Scientist: The target is a Fis family transcriptional regulator from Agarivorans. Its site offers a strand with backbone groups to hydrogen-bond, beside a helix mixing charged and nonpolar side chains. How does a 63-residue minibinder satisfy both?

The target sequence is MRKMDKKRDKDIVAALTEVCEDAKQRCEGFVWISHSVNFQRFPNSLLVSCAYASQSMLSEASKSGEQQELTQQVVAALANKGIVIAKPKQQIRFISE

The starting binder is SEEERKRRAKREALKILRRYLKRNGLKKEEYRMKMSVYPANGGFTFIFKIKKGDINYVKKRKL

Here is the predicted structure of the unmutated complex.
């Protein structure tokens, strides 16, 4: 792993951990955030997955506008680390466990 | 005991990991994985770092 990729990895983890900890306190049914990334195609390959405990809770979050707020939080947290998400609707997804 | 609670949490974490690997189409021979475990407020935090070629996956779960 290149030195730049190690820094990117650290920054992604830090940003997403901040959002995750806030979401766990604020968002009913929210469980975790995970991500995948190919550093040879960064940042467009970054895929963020936000998980809810059940399909029912995921459905409620989509109706309430909560997912739009979480998307904006993820984008902002990554931007604070210098990571610009070009296509948030494609690069940030919401799933159930 | 704390040791028994940790063992049970690890078994659950590995079940969750197996489902995560299946969801992402990751076969055992295709990736490398590192697990880290930390004590956290009444439980344990598990962090799985998985690498398949140039793709890096990070999954964090508190149990």
């Amino acid at each position: 792993m290149r030195k730049m990729d190690k820094k990117r990895d650290k920054d992604i983890v830090a940003a997403l951990t901040e959002v995750c900890e806030d979401a766990k306190q604020r968002c009913e049914g929210f469980v975790w955030i995970s991500h995948s990334v190919n550093f040879q195609r960064f940042p467009n390959s970054l895929l963020v997955s936000c998980a809810y405990a059940s399909q029912s809770m995921l459905s409620e979050a989509s109706k309430s506008g909560e997912q739009q707020e979480l998307t904006q939080q993820v984008v902002a947290a990554l931007a604070n680390k210098g990571i610009v998400i070009a296509k948030p609707k494609q690069q940030i997804r919401f799933i159930s466990e | 005991s704390e040791e028994e609670r940790k063992r049970r949490a690890k078994r659950e974490a590995l079940k969750i990991l197996r489902r995560y690997l299946k969801r992402n189409g990751l076969k055992k021979e295709e990736y490398r994985m590192k697990m880290s475990v930390y004590p956290a407020n009444g439980g344990f935090t598990f962090i799985f770092k998985i690498k398949k070629g140039d793709i890096n996956y990070v999954k964090k779960r508190k149990l």

Colleague: Every structure and binding outcome here is predicted, not measured. The binder's third strand pairs with the target's backbone at His35 and Val37, while its first helix reaches target Ser34 and Ser96. Each variant is compared with the working design, the best so far.

Scientist: Binder Arg23, in that helix, hydrogen-bonds to the backbone of target Ser96. Does Arg23→Tyr improve recognition of the target?

Colleague: No, predicted recognition worsens, so arginine stays. The variant has no reliable placement on the target, so I can only guess that the bulky, rigid ring fits poorly.

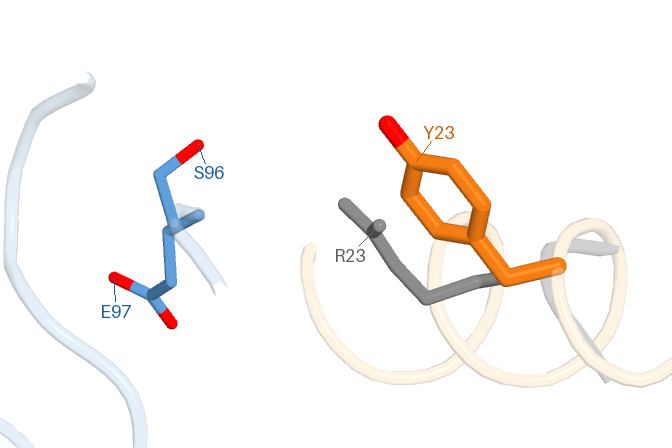
Arg23→Tyr laid onto the earlier design's pose, with the old side chain gray, the new one orange, and target Ser96 and Glu97 blue. In every panel, a dashed line is a polar contact in that particular model; only those that persist from model to model count as bonds in the text.

Scientist: In the same helix, Tyr20 rests against target Ser34. How does Tyr20→Phe alter recognition?

Colleague: Predicted recognition is essentially unchanged, and a tie leaves the working design as it is. Phenylalanine still meets target Ser34, suggesting that the ring suffices without its hydroxyl.

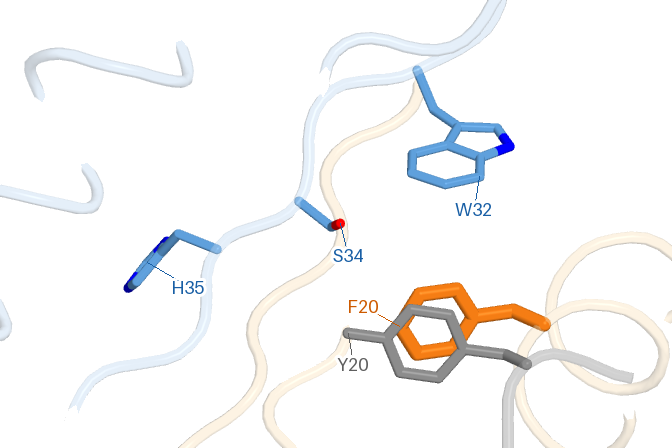
Tyr20→Phe with target Trp32, Ser34 and His35.

Scientist: On the binder's third strand, Val58 pairs with and leans on target His35. Binder Arg61 contacts target Val31 and Trp32 and forms a salt bridge with Glu97. I'm considering ordering Val58→Thr with Arg61→Ile. Does it bind better or worse?

Colleague: Better; predicted binding improves, and both mutations are carried forward. Thr58 keeps the contacts with target His35 and adds Val13, while Ile61 only grazes target Cys20, Val31 and Trp32. Added packing or removing a charge from nonpolar surroundings may help, but neither mutation can be credited alone.

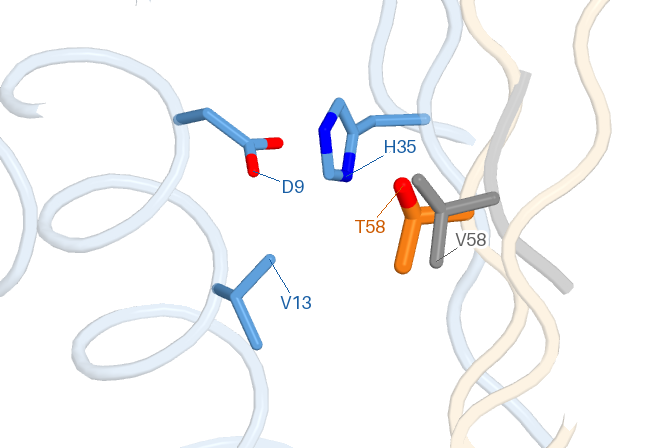
Val58→Thr with target Asp9, Val13 and His35.

Scientist: Asn41, in a binder loop, hydrogen-bonds to target Glu21. Is Asn41→Arg better, worse or the same?

Colleague: Far worse in the prediction, so asparagine stays. No dependable bound arrangement emerges to explain why. Arginine may be too long for this spot, even with an opposite charge nearby.

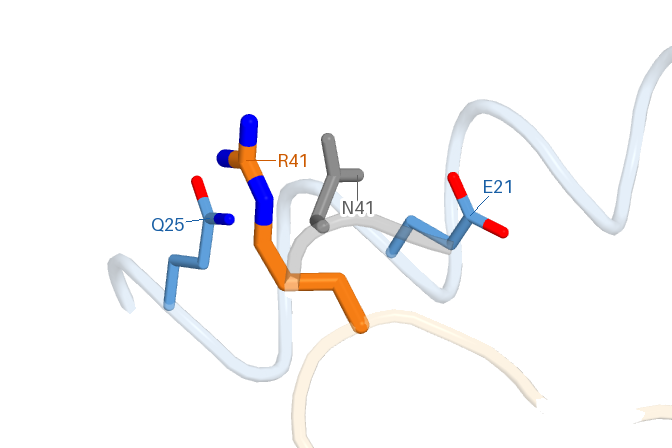
Asn41→Arg with target Glu21 and Gln25.

Scientist: Lys49, on the binder's second strand, forms a salt bridge with target Asp9. Would Lys49→Pro make the binder better?

Colleague: Probably not; it is predicted to be far worse and is dropped. Its position on the target is uncertain. Proline removes the charge and lacks a backbone amide hydrogen, so it could disrupt both the salt bridge and the binder's own sheet.

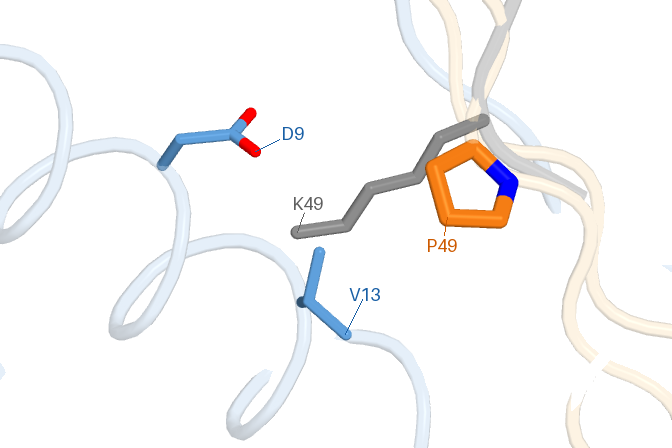
Lys49→Pro with target Asp9 and Val13.

Scientist: Lys62, at the end of the binder's third strand, lies against target Glu21 and Lys24. Does Lys62→Pro improve recognition?

Colleague: Yes, predicted recognition improves greatly, and Pro62 joins the working design. It nestles against target Cys20 and Lys24. Binder Ala40 now meets target Glu21, while binder Asn41 bonds to that glutamate's backbone and touches target Gln25. Proline may steady the strand's end, and it removes a positive charge beside target Lys24.

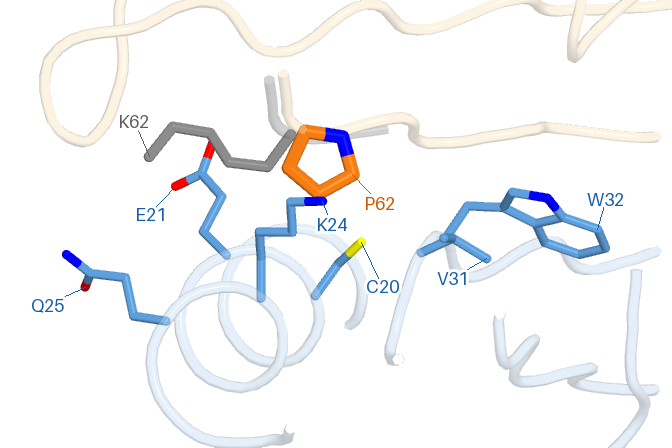
Lys62→Pro with target Cys20, Glu21, Lys24 and Gln25.

Scientist: Binder Lys59, in the same strand, lies across target Trp32 and Ser34. How does Lys59→Leu alter recognition?

Colleague: Modelled recognition improves, so Leu59 is kept. It has the same partners, and a nonpolar side chain probably suits the tryptophan ring better. Binder Tyr20 gains a hydrogen bond to target Ser34, and binder Arg23 reaches target Ile95, although the loop's recently gained contacts with target Glu21 disappear.

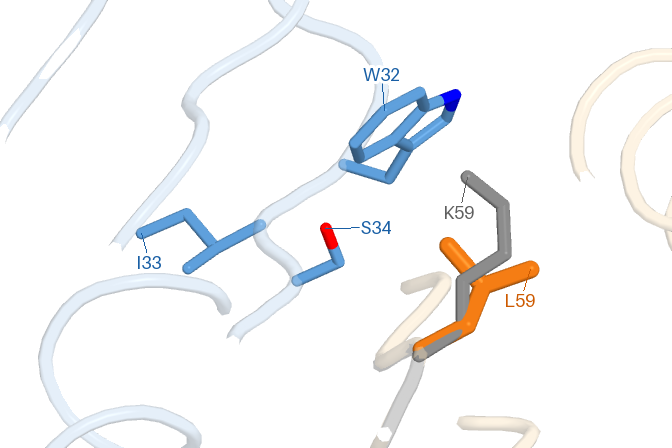
Lys59→Leu with target Trp32, Ile33 and Ser34.

Scientist: In the binder's helix, Arg19 forms a salt bridge with target Glu97, and Tyr20 touches target Trp32 and hydrogen-bonds to Ser34. If I order Arg19→Met with Tyr20→Phe, should I expect better or worse binding?

Colleague: Neither; predicted binding is about the same. Met19 only brushes target Glu97, while Phe20 keeps the ring's packing. The lost salt bridge and hydrogen bond seem to contribute little.

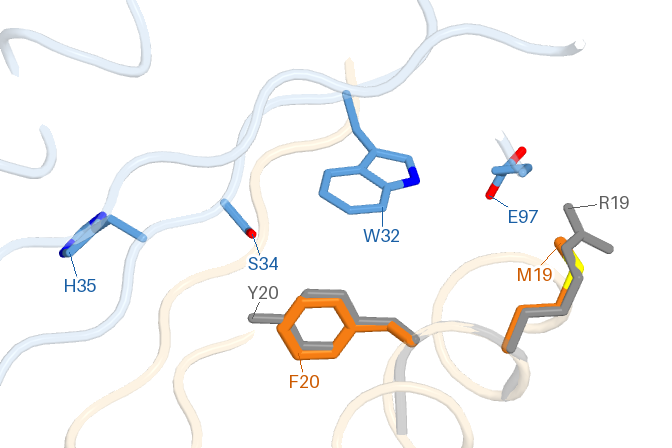
Tyr20→Phe and Arg19→Met with target Trp32, Ser34, His35 and Glu97.

Scientist: Binder Lys60 pairs with the backbone of target Ile33, rests against Leu16, Thr17 and Ile33, and hydrogen-bonds to His35. Is Lys60→Gln better, worse or the same?

Colleague: The same, as modelled. Glutamine keeps the backbone pairing and hydrogen-bonds to target Thr17, while contacts elsewhere come and go. The positive charge appears unnecessary.

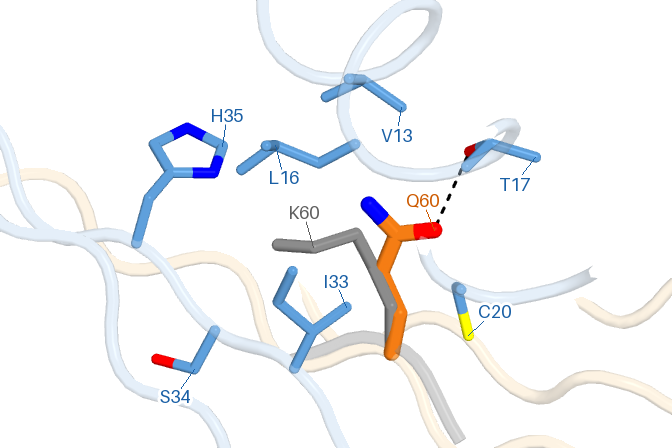
Lys60→Gln with target Leu16, Thr17, Ile33 and His35.

Scientist: Binder Arg19 has its salt bridge to target Glu97, and binder Asn41 leans on target Gln25. Would Arg19→Val with Asn41→Ser make the binder better?

Colleague: Probably not; the prediction looks unchanged. Valine makes no lasting contact, serine skims target Gln25, and binder Tyr38 loses its hydrogen bond to target Glu21. Perhaps water replaces these polar interactions at little cost.

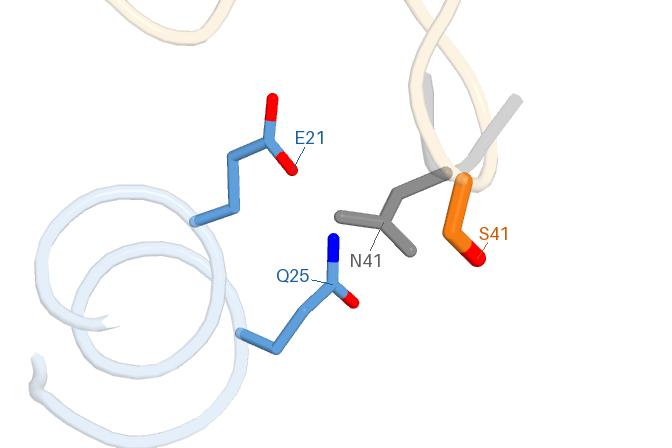
Asn41→Ser with target Glu21 and Gln25.

Scientist: Ile16, in the binder's helix, contacts target Trp32. Asp54, in a binder loop, lightly touches target Val37 through Gln40. Does Ile16→Gly with Asp54→Asn improve recognition?

Colleague: No; predicted recognition is unaffected. Gly16 leaves the tryptophan and just grazes target Glu97, while Asn54 hydrogen-bonds to target Gln40. Binder Ile61 now settles against target Trp32, which may compensate.

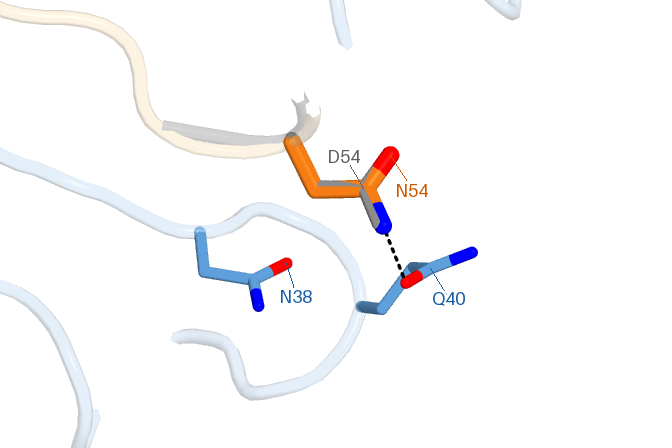
Asp54→Asn with target Asn38 and Gln40.

Scientist: Binder Thr58 meets target Val13 and His35, and binder Lys60 spans target Leu16, Thr17, Ile33 and His35. How does Thr58→Val with Lys60→Ile alter recognition?

Colleague: Computed recognition is unchanged. Valine reproduces threonine's contacts, and isoleucine keeps the backbone pairing while touching target Leu16, Thr17 and Cys20. The threonine hydroxyl looks dispensable, though the paired mutations could offset each other.

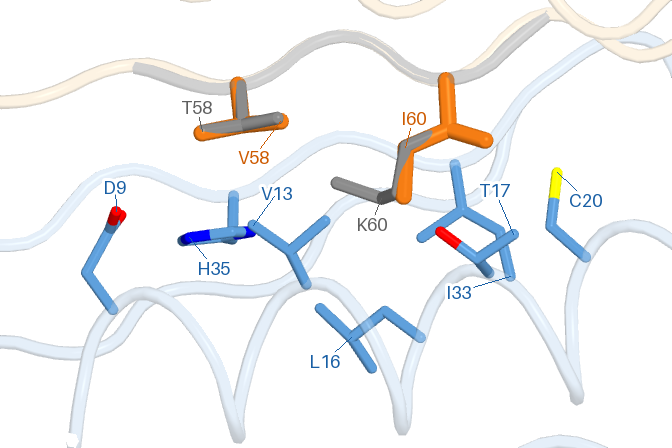
Lys60→Ile and Thr58→Val with target Val13, Leu16, Thr17, Cys20, Ile33 and His35.

Scientist: Ala40, in a binder loop, hardly reaches target Glu21. Before I order Ala40→Arg, does it bind better or worse?

Colleague: Neither; expected binding is about the same. Arginine lies against target Glu21 without forming a salt bridge, and binder Tyr38 loses its bond to that glutamate. The changes may cancel.

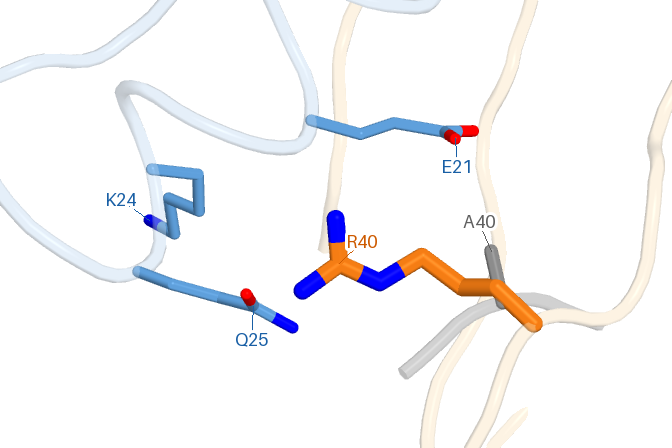
Ala40→Arg with target Glu21, Lys24 and Gln25.

Scientist: Binder Asp54 skims the target around Gln40, and binder Lys60 sits between the target's helix and strand. Is Asp54→Gln with Lys60→Tyr better, worse or the same?

Colleague: Far worse, by prediction, so neither is kept. Gln54 hydrogen-bonds to target Gln40, and Tyr60 retains lysine's partners while adding target Val13 and Cys20. However, binder Tyr20 shifts from target Trp32 and Ser34 to Ser36, and binder Glu12 approaches the like-charged target Glu97. The large ring may wedge the binder out of position, but its effect isn't separated from glutamine's.

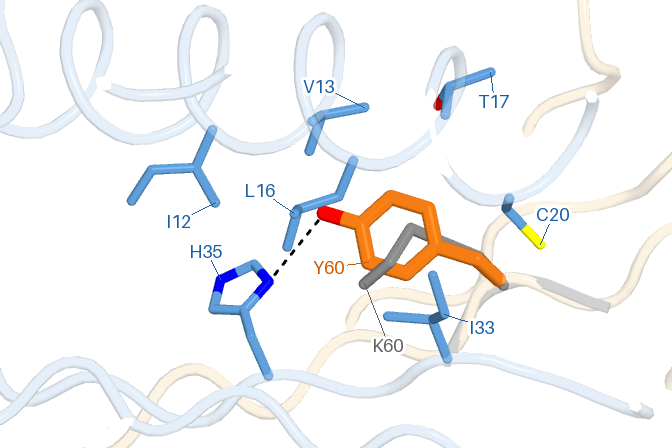
Lys60→Tyr with target Val13, Leu16, Thr17, Cys20, Ile33 and His35.

Scientist: Asn56, on the binder's third strand, pairs with the backbone of target Val37. Would Asn56→Leu make the binder better?

Colleague: Probably not; it looks unchanged in the prediction. Leucine preserves the pairing, though binder Ile55 loses touch with target Asn38. The backbone probably matters more here than the side chain.

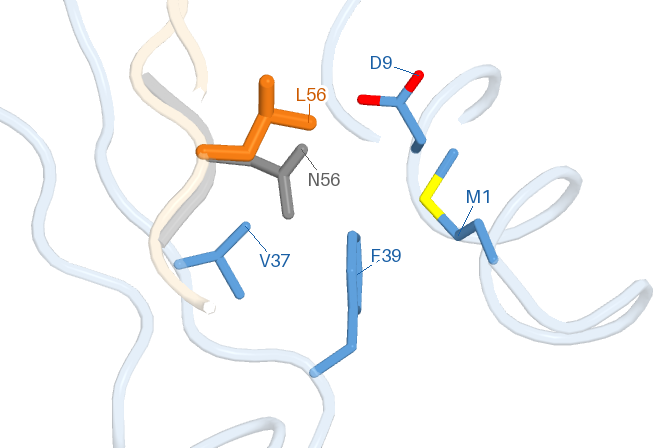
Asn56→Leu with target Met1, Asp9, Val37 and Phe39.

Scientist: Binder Lys60 reaches target Leu16, Thr17 and His35 while pairing with Ile33. Does Lys60→Gly improve recognition?

Colleague: No; modelled recognition is unaffected. Glycine keeps only the backbone pairing. Elsewhere, the binder's loop regains contacts with target Glu21 and its Thr58 bonds to target Ser34, while its Tyr38 and Leu59 lose contacts. Filling this space seems optional.

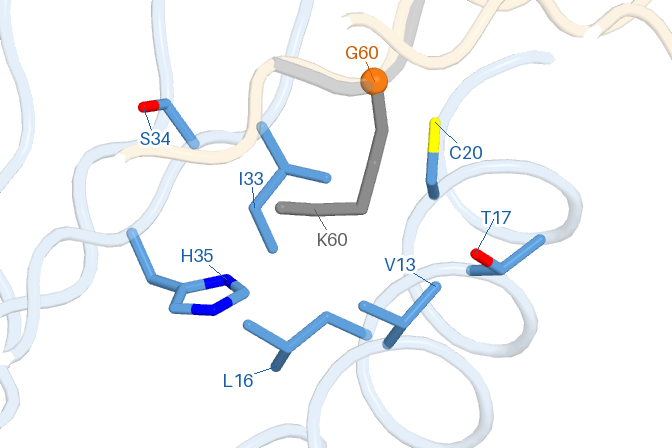
Lys60→Gly with target Leu16, Thr17, Ile33 and His35.

Scientist: Ile55, early in the binder's third strand, rests on target Asn38. How does Ile55→Tyr alter recognition?

Colleague: Predicted recognition is unchanged. Tyrosine touches target Val37 as well as Asn38, but the extra contact apparently adds little at this edge of the interface.

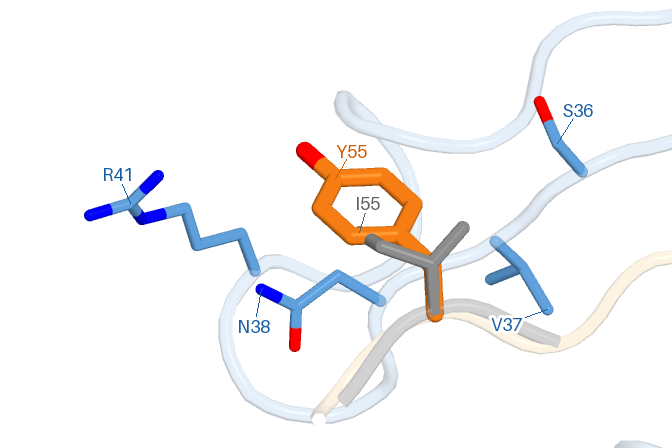
Ile55→Tyr with target Ser36, Val37, Asn38 and Arg41.

Scientist: Binder Arg23 contacts target Ile95 and the Ser96 backbone, and binder Asn41 touches target Gln25. I'm weighing an order of Arg23→His with Asn41→Leu. Is binding better or worse?

Colleague: Neither; it is predicted to be about the same. Histidine only grazes target Ile95, and leucine only grazes target Gln25. The bond to target Ser96 seems expendable in this design, so its loss alone may not explain the earlier tyrosine result at binder position 23.

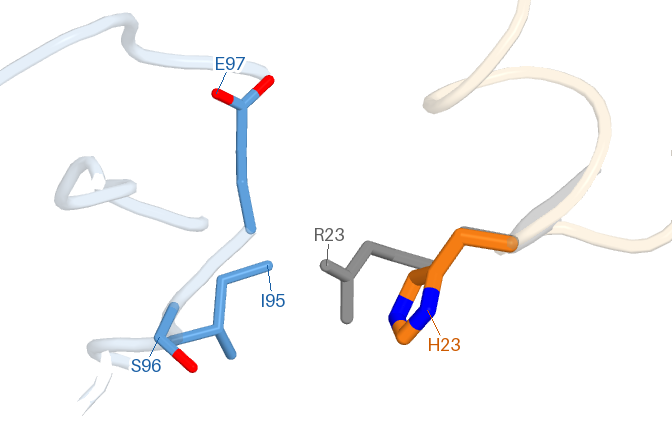
Arg23→His with target Ile95, Ser96 and Glu97.

Scientist: Binder Asn56 holds target Val37 through its backbone. Is Asn56→Tyr better, worse or the same?

Colleague: The same, as computed. The pairing persists, and the ring lies against target Met1 and Phe39. Those loop residues may be too mobile to reward extra packing.

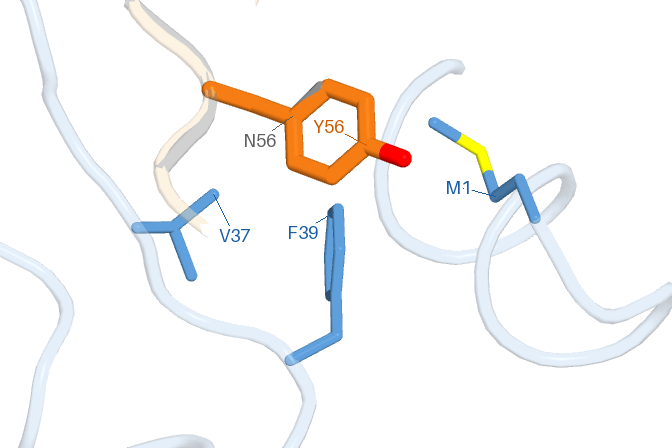
Asn56→Tyr with target Met1, Val37 and Phe39.

Scientist: Which design comes out best overall?

Colleague: The one carrying Val58→Thr, Lys59→Leu, Arg61→Ile and Lys62→Pro. It is predicted to bind far better than the start, with a confidently modelled interface.

Its sequence is SEEERKRRAKREALKILRRYLKRNGLKKEEYRMKMSVYPANGGFTFIFKIKKGDINYTLKIPL

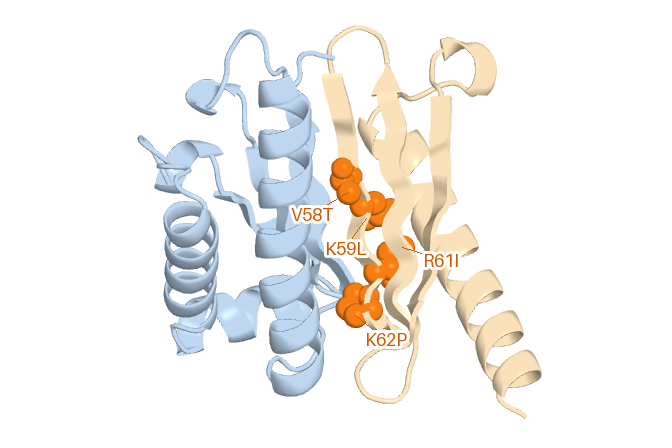
The whole final complex, with the target pale blue, the binder pale orange and side chains that differ from the start as orange spheres.

Scientist: So what does this target want from a binder?

Colleague: The predictions favor a strand whose positions 56, 58 and 60 pair with the backbone of target Val37, His35 and Ile33. Side chains there have latitude: asparagine, leucine or tyrosine at 56, threonine or valine at 58, and lysine, glutamine, isoleucine or even glycine at 60. The clearest preferences are nonpolar leucine at 59, against target Trp32, and proline at 62, beside target Cys20 and Lys24. Isoleucine at 61 is favored only as part of a pair with Thr58.

Around that strand, the predictions support keeping an aromatic ring at binder position 20 and Lys49 opposite target Asp9, while the salt bridge to target Glu97 looks optional. They disfavor proline at binder position 49, arginine at 41, tyrosine at 23, and tyrosine at 60 combined with glutamine at 54, where the added contacts come with a loss of packing by the binder's helix.